# Minibinder replacements against serine acetyltransferase

The target was serine acetyltransferase from Enterobacteriaceae.

Target sequence: MNCIGEGLVIWHLNGIIINPECKIGSNCSLSAGVVIGHAKGRVPYIGNNVHIMLGTKILGANVCNNVTIGAASLVIKDITEPYTVWAGHPAKILSTNYNSDHIKQGLLIEEMKERFL

Starting binder sequence: GFQLPLSNEATGEVVRVNVDEIPIGQVSPPIELTDKDGQRYRYWFVVTKDEDGDPILFVFREKIPDNN

Computed backbone of the complex, before any changes:
Amino acid sequence: MNCIGEGLVIWHLNGIIINPECKIGSNCSLSAGVVIGHAKGRVPYIGNNVHIMLGTKILGANVCNNVTIGAASLVIKDITEPYTVWAGHPAKILSTNYNSDHIKQGLLIEEMKERFL
Amino acid sequence: GFQLPLSNEATGEVVRVNVDEIPIGQVSPPIELTDKDGQRYRYWFVVTKDEDGDPILFVFREKIPDNN
């Protein structure tokens, strides 16, 4: 079952693989080389306002709302703490982040709606 | 080219949107999908390019109102 929320932005379309049964919430972003894939009997769900930088693989793991995942990371365990930044292979928490990337995408989405309505 | 998979949860079918077929700078024809609760959505897509010429895909949706 797929439910892609409003406002998904995909930066660069090369090498992206999205399992058709995963869920992706609203205002998310992906980039080149991102894989959202089935593993260990689980299909990921991705919450709202999740930003996944290029080359990151999310395999059989869920990501809660308001998370940023740095480039070239491997996410194989659930991320359950919102407003956090993760990176690494395997991914580990780096910091909290209550700002900027989430606000910037909201403004971009509004701009695109105004330009192309 | 890249194909975005979208599942119609009411039927279990997967619609694959071929991004290469979306004209740059134009709003795509909409597609309709239904979630597991019976809510219908209209999806539409915009492809632009960044300053290096690389494509950017935007996904929009809106609820389709029910008949009363």
């Amino acid at each position: 079952m797929n439910c892609i929320g409003e406002g998904l932005v995909i930066w660069h379309l090369n090498g992206i693989i999205i399992n058709p049964e995963c869920k992706i919430g609203s205002n998310c972003s992906l980039s080149a080389g991102v894989v959202i894939g089935h593993a260990k009997g689980r299909v990921p769900y991705i919450g709202n306002n999740v930003h996944i930088m290029l080359g990151t693989k999310i395999l059989g793991a869920n990501v809660c709302n308001n998370v940023t995942i740095g480039a070239a990371s491997l996410v194989i365990k659930d991320i359950t703490e919102p407003y956090t930044v993760w990176a690494g292979h395997p991914a580990k928490i780096l910091s909290t982040n209550y700002n900027s990337d989430h606000i910037k995408q909201g403004l971009l989405i509004e701009e695109m709606k105004e330009r192309f309505l | 080219g890249f194909q975005l998979p979208l599942s119609n949860e009411a039927t279990g079918e997967v619609v694959r949107v071929n991004v290469d077929e979306i004209p740059i700078g134009q709003v795509s024809p909409p597609i309709e999908l239904t979630d597991k609760d019976g809510q219908r959505y209209r999806y539409w897509f915009v492809v632009t390019k960044d300053e290096d010429g690389d494509p950017i895909l935007f996904v929009f949706r809106e609820k389709i109102p029910d008949n009363n």

All structures and binding changes were predicted computationally, not measured in the lab.

Mutant 1. Tyr43Phe + Ile56Phe + Val59Ile lowered predicted affinity relative to the starting design, which remained the baseline. Phe56 added contacts with target Val9 and Met112, and Ile59 with target Ile4. Phe43 touched target Asn2 but, lacking a hydroxyl, lost the hydrogen bond to the target Ile4 backbone, which may have outweighed the added packing.

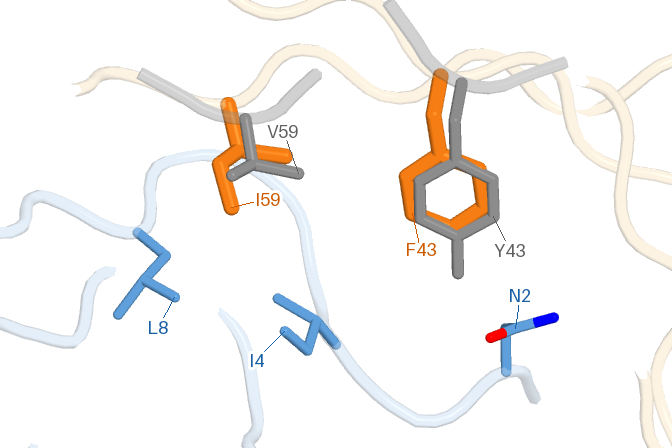
Val59Ile and Tyr43Phe are shown near target Asn2, Ile4 and Leu8, with old side chains gray, new ones orange and target residues blue. Dashes in these pictures mark polar contacts in a single prediction; some don't hold up in repeat predictions, and the text doesn't count them.

Mutant 2. Ser7Asn + Val46Ile + Phe58Tyr was predicted to be tolerated, without gain, and was not kept. Ile46 still met target Phe116, and Tyr58 retained target Val9, Leu108 and Met112, as befits conservative replacements. Asn7 gave up serine's hydrogen bond to the target Pro20 backbone.

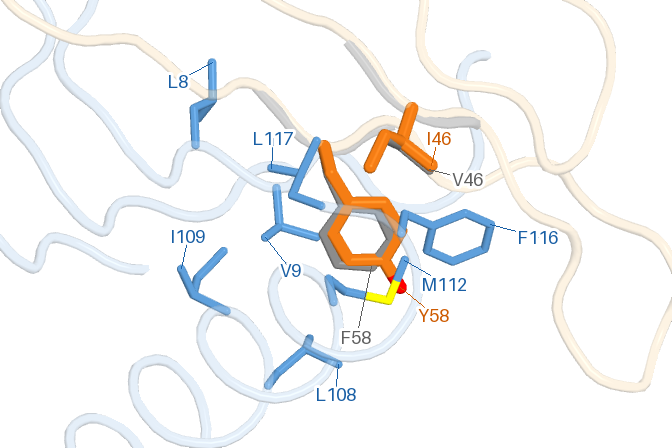
Phe58Tyr and Val46Ile are shown with target Val9, Leu108, Met112 and Phe116.

Mutant 3. With Leu4Phe + Glu9Leu + Gly25Ser, the modelled interface deteriorated. Phe4 reached beyond target Ile4 to Leu8, Ile10 and Ile18, but binder Leu6 lost its contact with Ile4, possibly through crowding. Leu9 could not retain the salt bridge to target Lys23, while Ser25 settled against target Phe116.

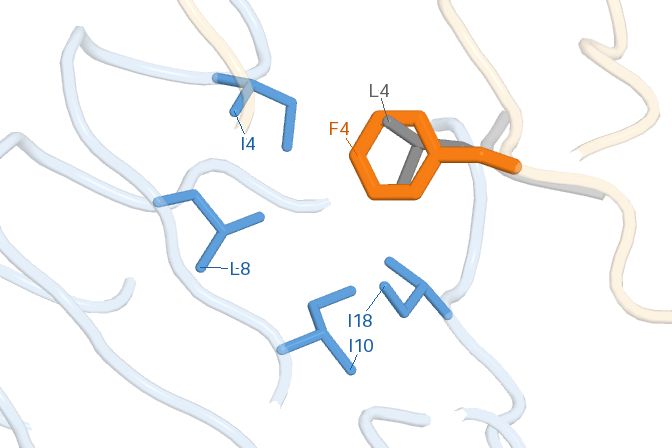
Leu4Phe is shown among target Ile4, Leu8, Ile10 and Ile18.

Mutant 4. Pro55Ala + Val59Ile + Arg61Pro was predicted to destabilize the complex greatly. All lay in the binder's fifth strand, where positions 55 and 59 kept their backbone pairing with the target. Pro61 lost arginine's hydrogen bond to target Ile4, though the larger cost may have been proline itself, whose rigid backbone lacks an amide hydrogen.

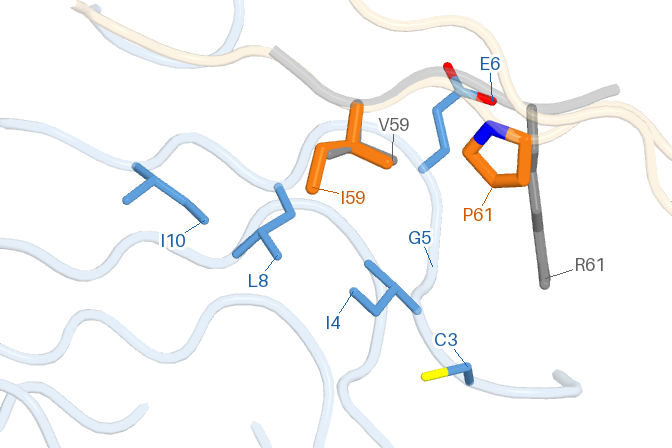
Val59Ile and Arg61Pro are shown beside target Ile4, Gly5, Glu6 and Leu8.

Mutant 5. Lys36Gly + Leu57Ile + Phe60Met gave much lower predicted affinity. Unlike phenylalanine, Met60 missed Met112 on the target helix, although it reached target Leu117. Ile57 added target Leu13, and binder Glu9 lost its salt bridge. A flat ring may suit the helix better, but its contribution was not isolated.

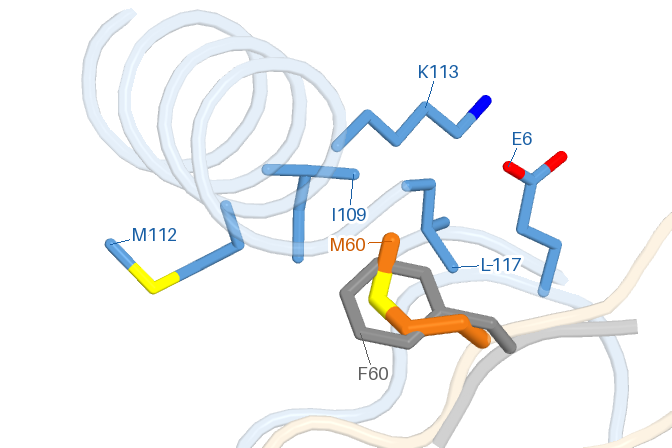
Phe60Met is shown with target Ile109, Met112, Lys113 and Leu117.

Mutant 6. Gln3His + Ser7Arg + Phe45Leu gave higher predicted affinity and became the baseline. In the first strand, Arg7 preserved the hydrogen bond to the target Pro20 backbone, added one to the target Glu21 backbone, and lay against target Cys3 and Glu21. Its reach plausibly helped, although His3 and Leu45, without steady target contacts, could have acted indirectly.

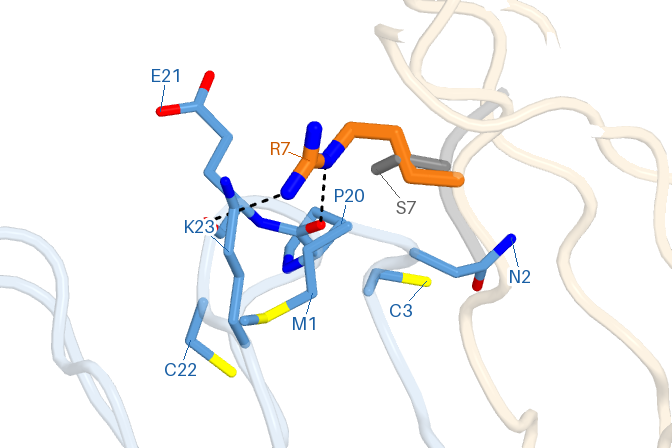
Ser7Arg is shown near target Cys3, Pro20 and Glu21.

Mutant 7. After Leu6His + Val19Ala + Phe60Leu, the modelled interface deteriorated sharply. His6 left target Ile4, Ala19 scarcely reached target Leu13, and Leu60 kept the helix contacts but lost target Glu6. Binder Pro55 also lost its backbone bond to target His12. Thinner hydrophobic coverage probably contributed.

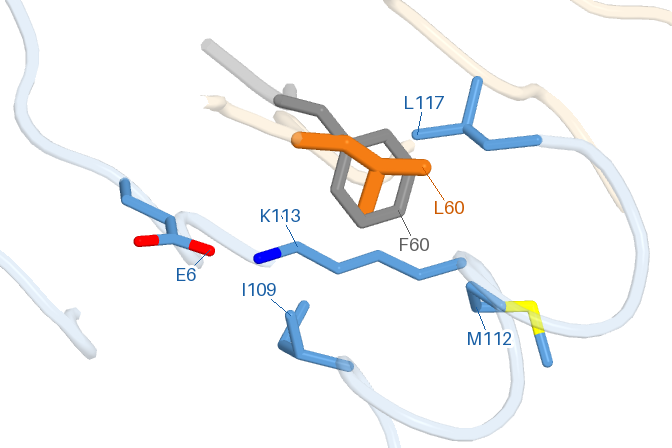
Phe60Leu is shown with target Glu6, Ile109, Met112 and Lys113.

Mutant 8. Pro5Ser + Glu9Asp + Arg16Tyr was predicted to be damaging. Ser5 retained target Pro20 but lost the proline ring's contact with target Ile18. The shorter Asp9 traded the salt bridge with target Lys23 for a hydrogen bond to the target Asn2 backbone. Either loss could have mattered; position 16 stayed peripheral.

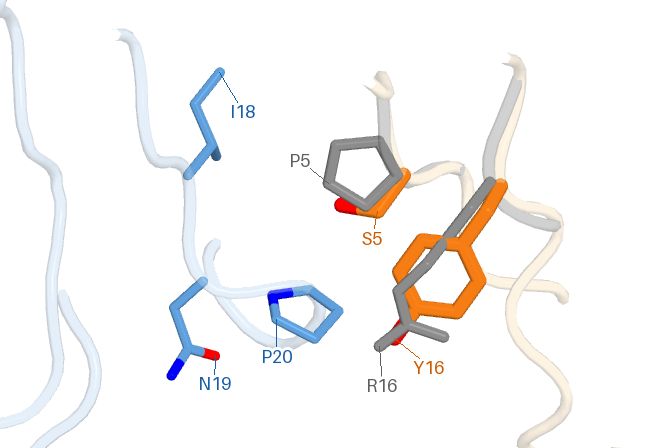
Pro5Ser and Arg16Tyr are shown beside target Ile18, Asn19 and Pro20.

Mutant 9. For Phe2Asn + Leu4Tyr + Arg7Leu, predicted affinity was far lower. Binder Phe2 had covered target Ile10, Leu13 and Ile16, whereas asparagine offered only a hydrogen bond to the Leu13 backbone. Tyr4 shifted from target Ile4 to Ile10, and Leu7 lacked arginine's hydrogen bonds. Uncovering the hydrophobic patch was a likely cost.

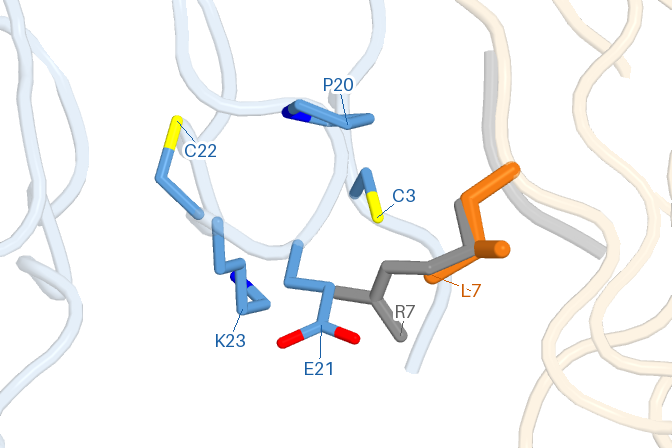
Arg7Leu is shown near target Cys3, Pro20 and Glu21.

Mutant 10. Leu4Glu + Pro5Val + Arg7Val was predicted to be severely damaging. These first-strand positions, previously against target Cys3, Ile4, Ile18, Pro20 and Glu21, lost all steady contact. A charge facing hydrophobic residues may have helped dislodge the strand.

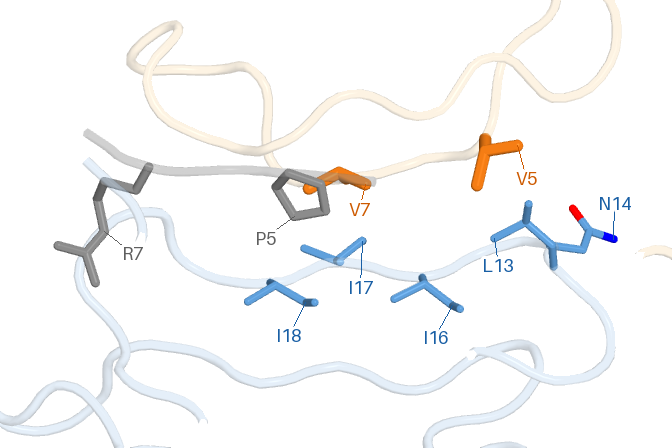
Arg7Val and Pro5Val are shown with target Leu13, Ile16 and Ile18, the old binder overlaid on the new pose.

Mutant 11. Glu9Met + Thr48Met + Arg61His left predicted affinity about level, so the baseline stood. Met9 exchanged the salt bridge for contacts with target Asn2 and Cys3, and Met48 stayed on target Phe116. His61 bonded to the backbone of target Glu6 instead of Ile4. Neither surrendered polar interaction therefore appeared essential.

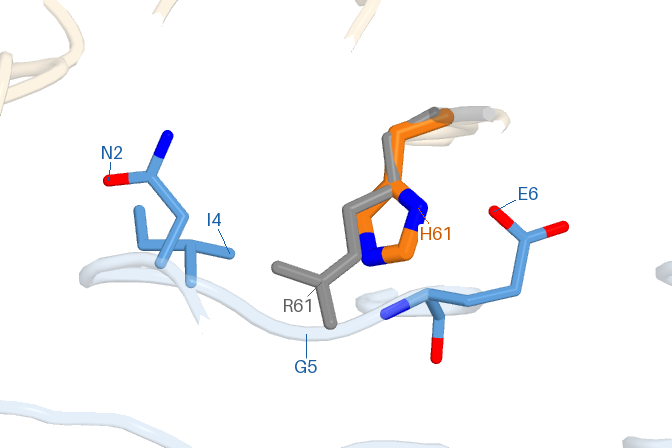
Arg61His is shown beside target Ile4, Gly5 and Glu6.

Mutant 12. Gly25Asp + Lys36Ala + Tyr41Trp was predicted to be roughly neutral and was not adopted. Asp25 formed a salt bridge with target Arg115, Ala36 made a backbone bond with target Met1, and Trp41 stayed marginal. These new loop interactions may have gained little because water competes for polar groups.

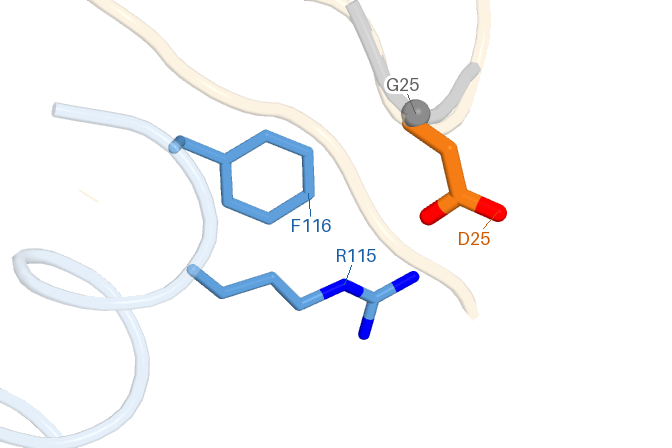
Gly25Asp is shown with target Arg115 and Phe116.

Mutant 13. Lys36Ala + Thr48Ile + Arg61Asn was predicted to stabilize the complex and became the baseline. Ile48, in the fourth strand, presented a more hydrophobic surface than threonine to target Phe116, a possible benefit. Asn61 kept the backbone bond to target Glu6 but released target Ile4 and Gly5, and Ala36 only grazed target Met1. The contacts alone did not explain the gain.

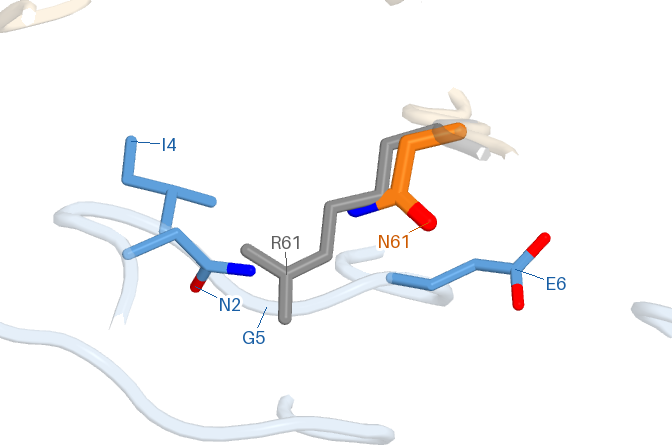
Arg61Asn is shown beside target Ile4, Gly5 and Glu6.

Mutant 14. Arg7Ser + Glu13Val + Asn61Arg lowered predicted affinity. Ser7 and Arg61 recovered hydrogen bonds to the backbones of target Pro20 and Ile4, respectively, while binder position 13 remained clear of the target. Losing Arg7's contact with target Cys3 and Glu21 may have outweighed those bonds.

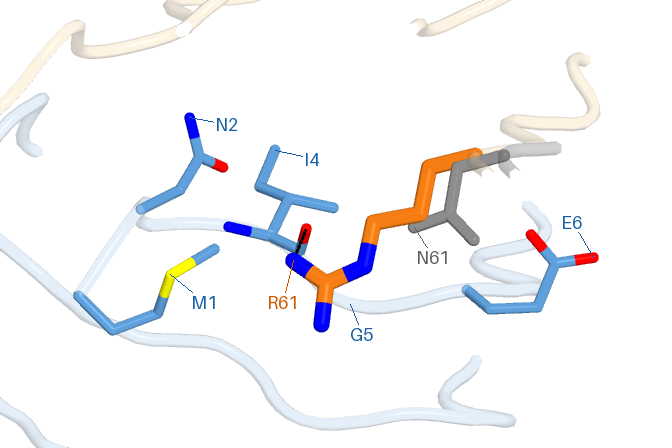
Asn61Arg is shown near target Asn2, Ile4, Gly5 and Glu6.

Mutant 15. With Phe2Leu + Phe58Val + Asn61Arg, the modelled interface deteriorated markedly. Leu2 held only target Ile16, losing Ile10, Leu13 and Ile18, and Val58 no longer reached target Ile109. Backbone bonds from binder positions 55 and 61 also disappeared. The smaller side chains probably underfilled the space left by the rings.

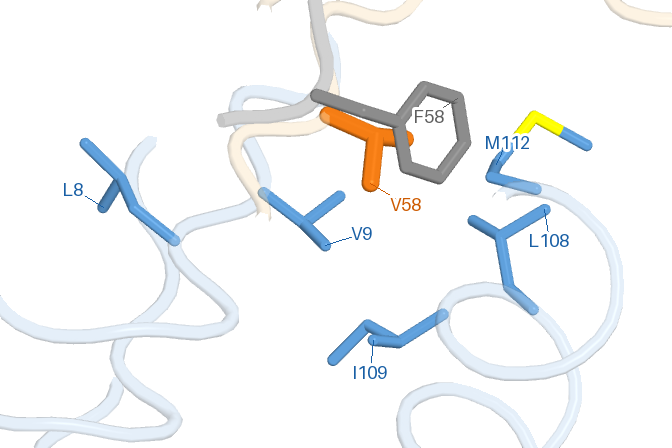
Phe58Val is shown among target Val9, Leu108, Ile109 and Met112.

Mutant 16. Leu4Val + Leu6Ile + Tyr43Leu was predicted to destabilize the complex. The shorter Val4 hardly reached target Ile4, and Ile6 remained marginal. Leu43 could not reproduce tyrosine's hydrogen bonds to target Asn2 and the Ile4 backbone, again suggesting a role for the hydroxyl.

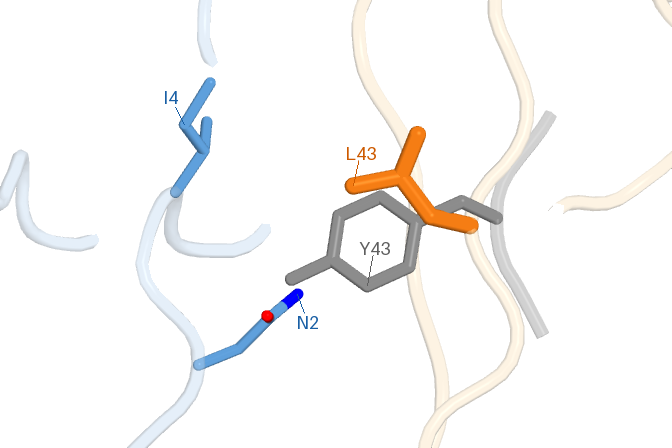
Tyr43Leu is shown with target Asn2 and Ile4.

Mutant 17. For Ala36Thr + Tyr43His + Leu57Phe, predicted affinity was lower. Thr36 gained hydrogen bonds to target Met1, and Phe57 added target Leu13 while staying paired with target Ile10. His43, although polar, lost tyrosine's hydrogen bonds, perhaps because it was too short.

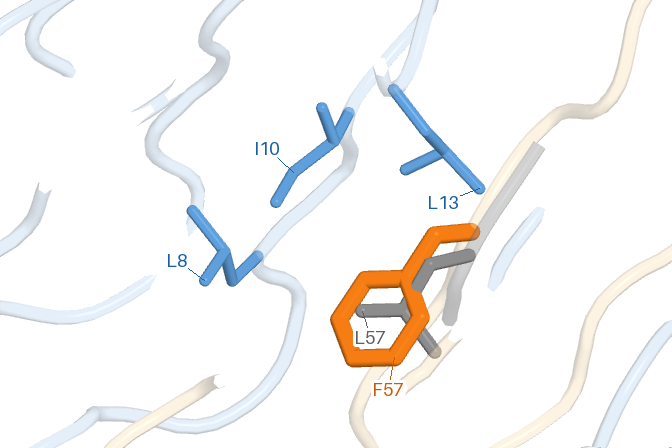
Leu57Phe is shown near target Leu8, Ile10 and Leu13.

Mutant 18. Val27Ala + Tyr41Thr + Asn61Lys was predicted to be damaging. Trimming loop residue Val27 largely removed its contact with target Phe116 and Leu117, a plausible cause. Thr41 lost an already faint contact, while Lys61 kept the backbone bond to target Glu6 and added target Gly5.

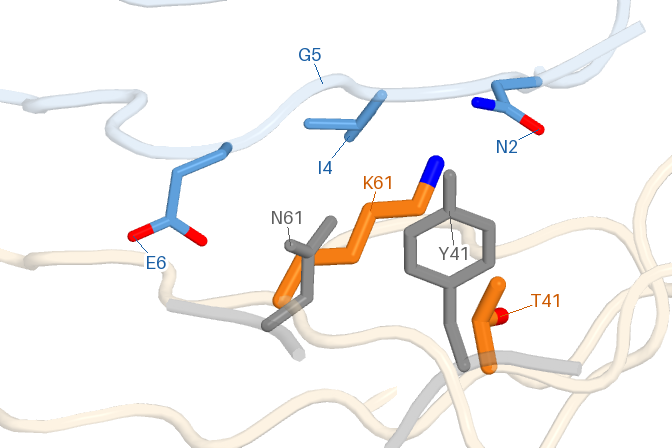
Asn61Lys and Tyr41Thr are shown with target Asn2, Ile4, Gly5 and Glu6.

Mutant 19. With Leu6Phe + Glu9Met + Phe58Leu, the modelled interface deteriorated. Local contacts did not explain this: Phe6 gained target Ile4, Met9 gained target Asn2 and Cys3, and Leu58 kept phenylalanine's partners. Losses elsewhere may have mattered, as binder Ile48 left target Phe116 and binder Pro55 lost its bond to target His12.

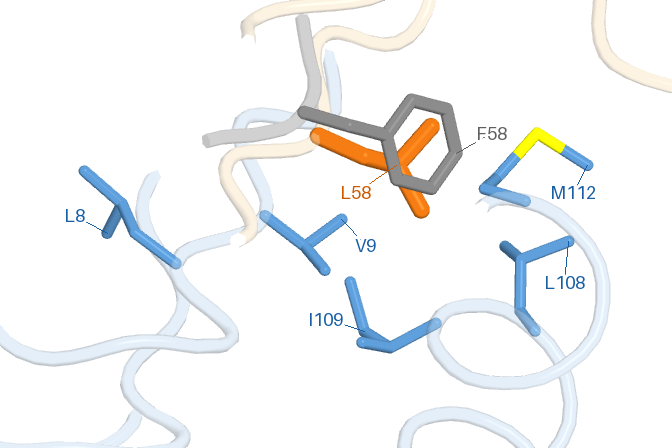
Phe58Leu is shown among target Val9, Leu108, Ile109 and Met112.

The best design by prediction was mutant 13, which carried Gln3His + Ser7Arg + Lys36Ala + Phe45Leu + Thr48Ile + Arg61Asn relative to the start and had a confidently modelled interface.

Final binder sequence: GFHLPLRNEATGEVVRVNVDEIPIGQVSPPIELTDADGQRYRYWLVVIKDEDGDPILFVFNEKIPDNN

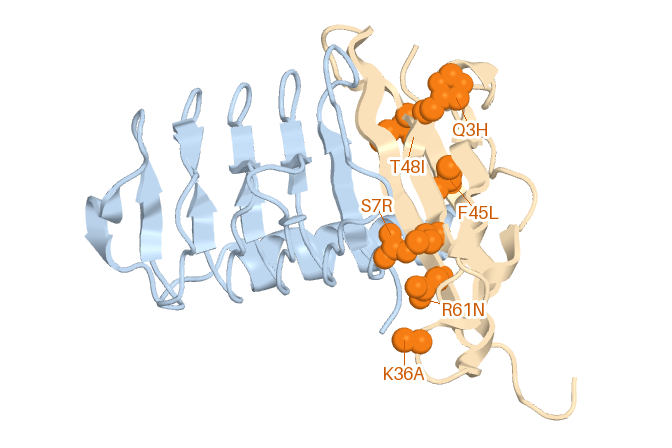
The final complex is shown with the target pale blue, the binder pale orange and side chains differing from the start as orange spheres.

Against this target, the predictions favored a binder strand at positions 55 to 61, paired through its backbone with target Glu6 to His12. From it, an aromatic ring at 58 (phenylalanine or tyrosine) and Phe60 met the target helix around Met112, while hydrophobic Val27, Val46 and Ile48 covered target Phe116. Elsewhere, they favored binder Phe2 over target Ile10, Leu13 and Ile16, Leu4 against target Ile4, Pro5 against target Ile18 and Pro20, a long Arg7 beside target Cys3 and Glu21, and Tyr43 hydrogen bonding to the target Ile4 backbone.

The predictions disfavored mutants with polar residues at binder positions 2, 4 or 6, smaller side chains at 19, 27, 58 or 60, proline at 61, or loss of Tyr43. Extra polar contacts from binder loops brought no evident benefit. Because replacements always came in groups, each single-position preference remains an inference.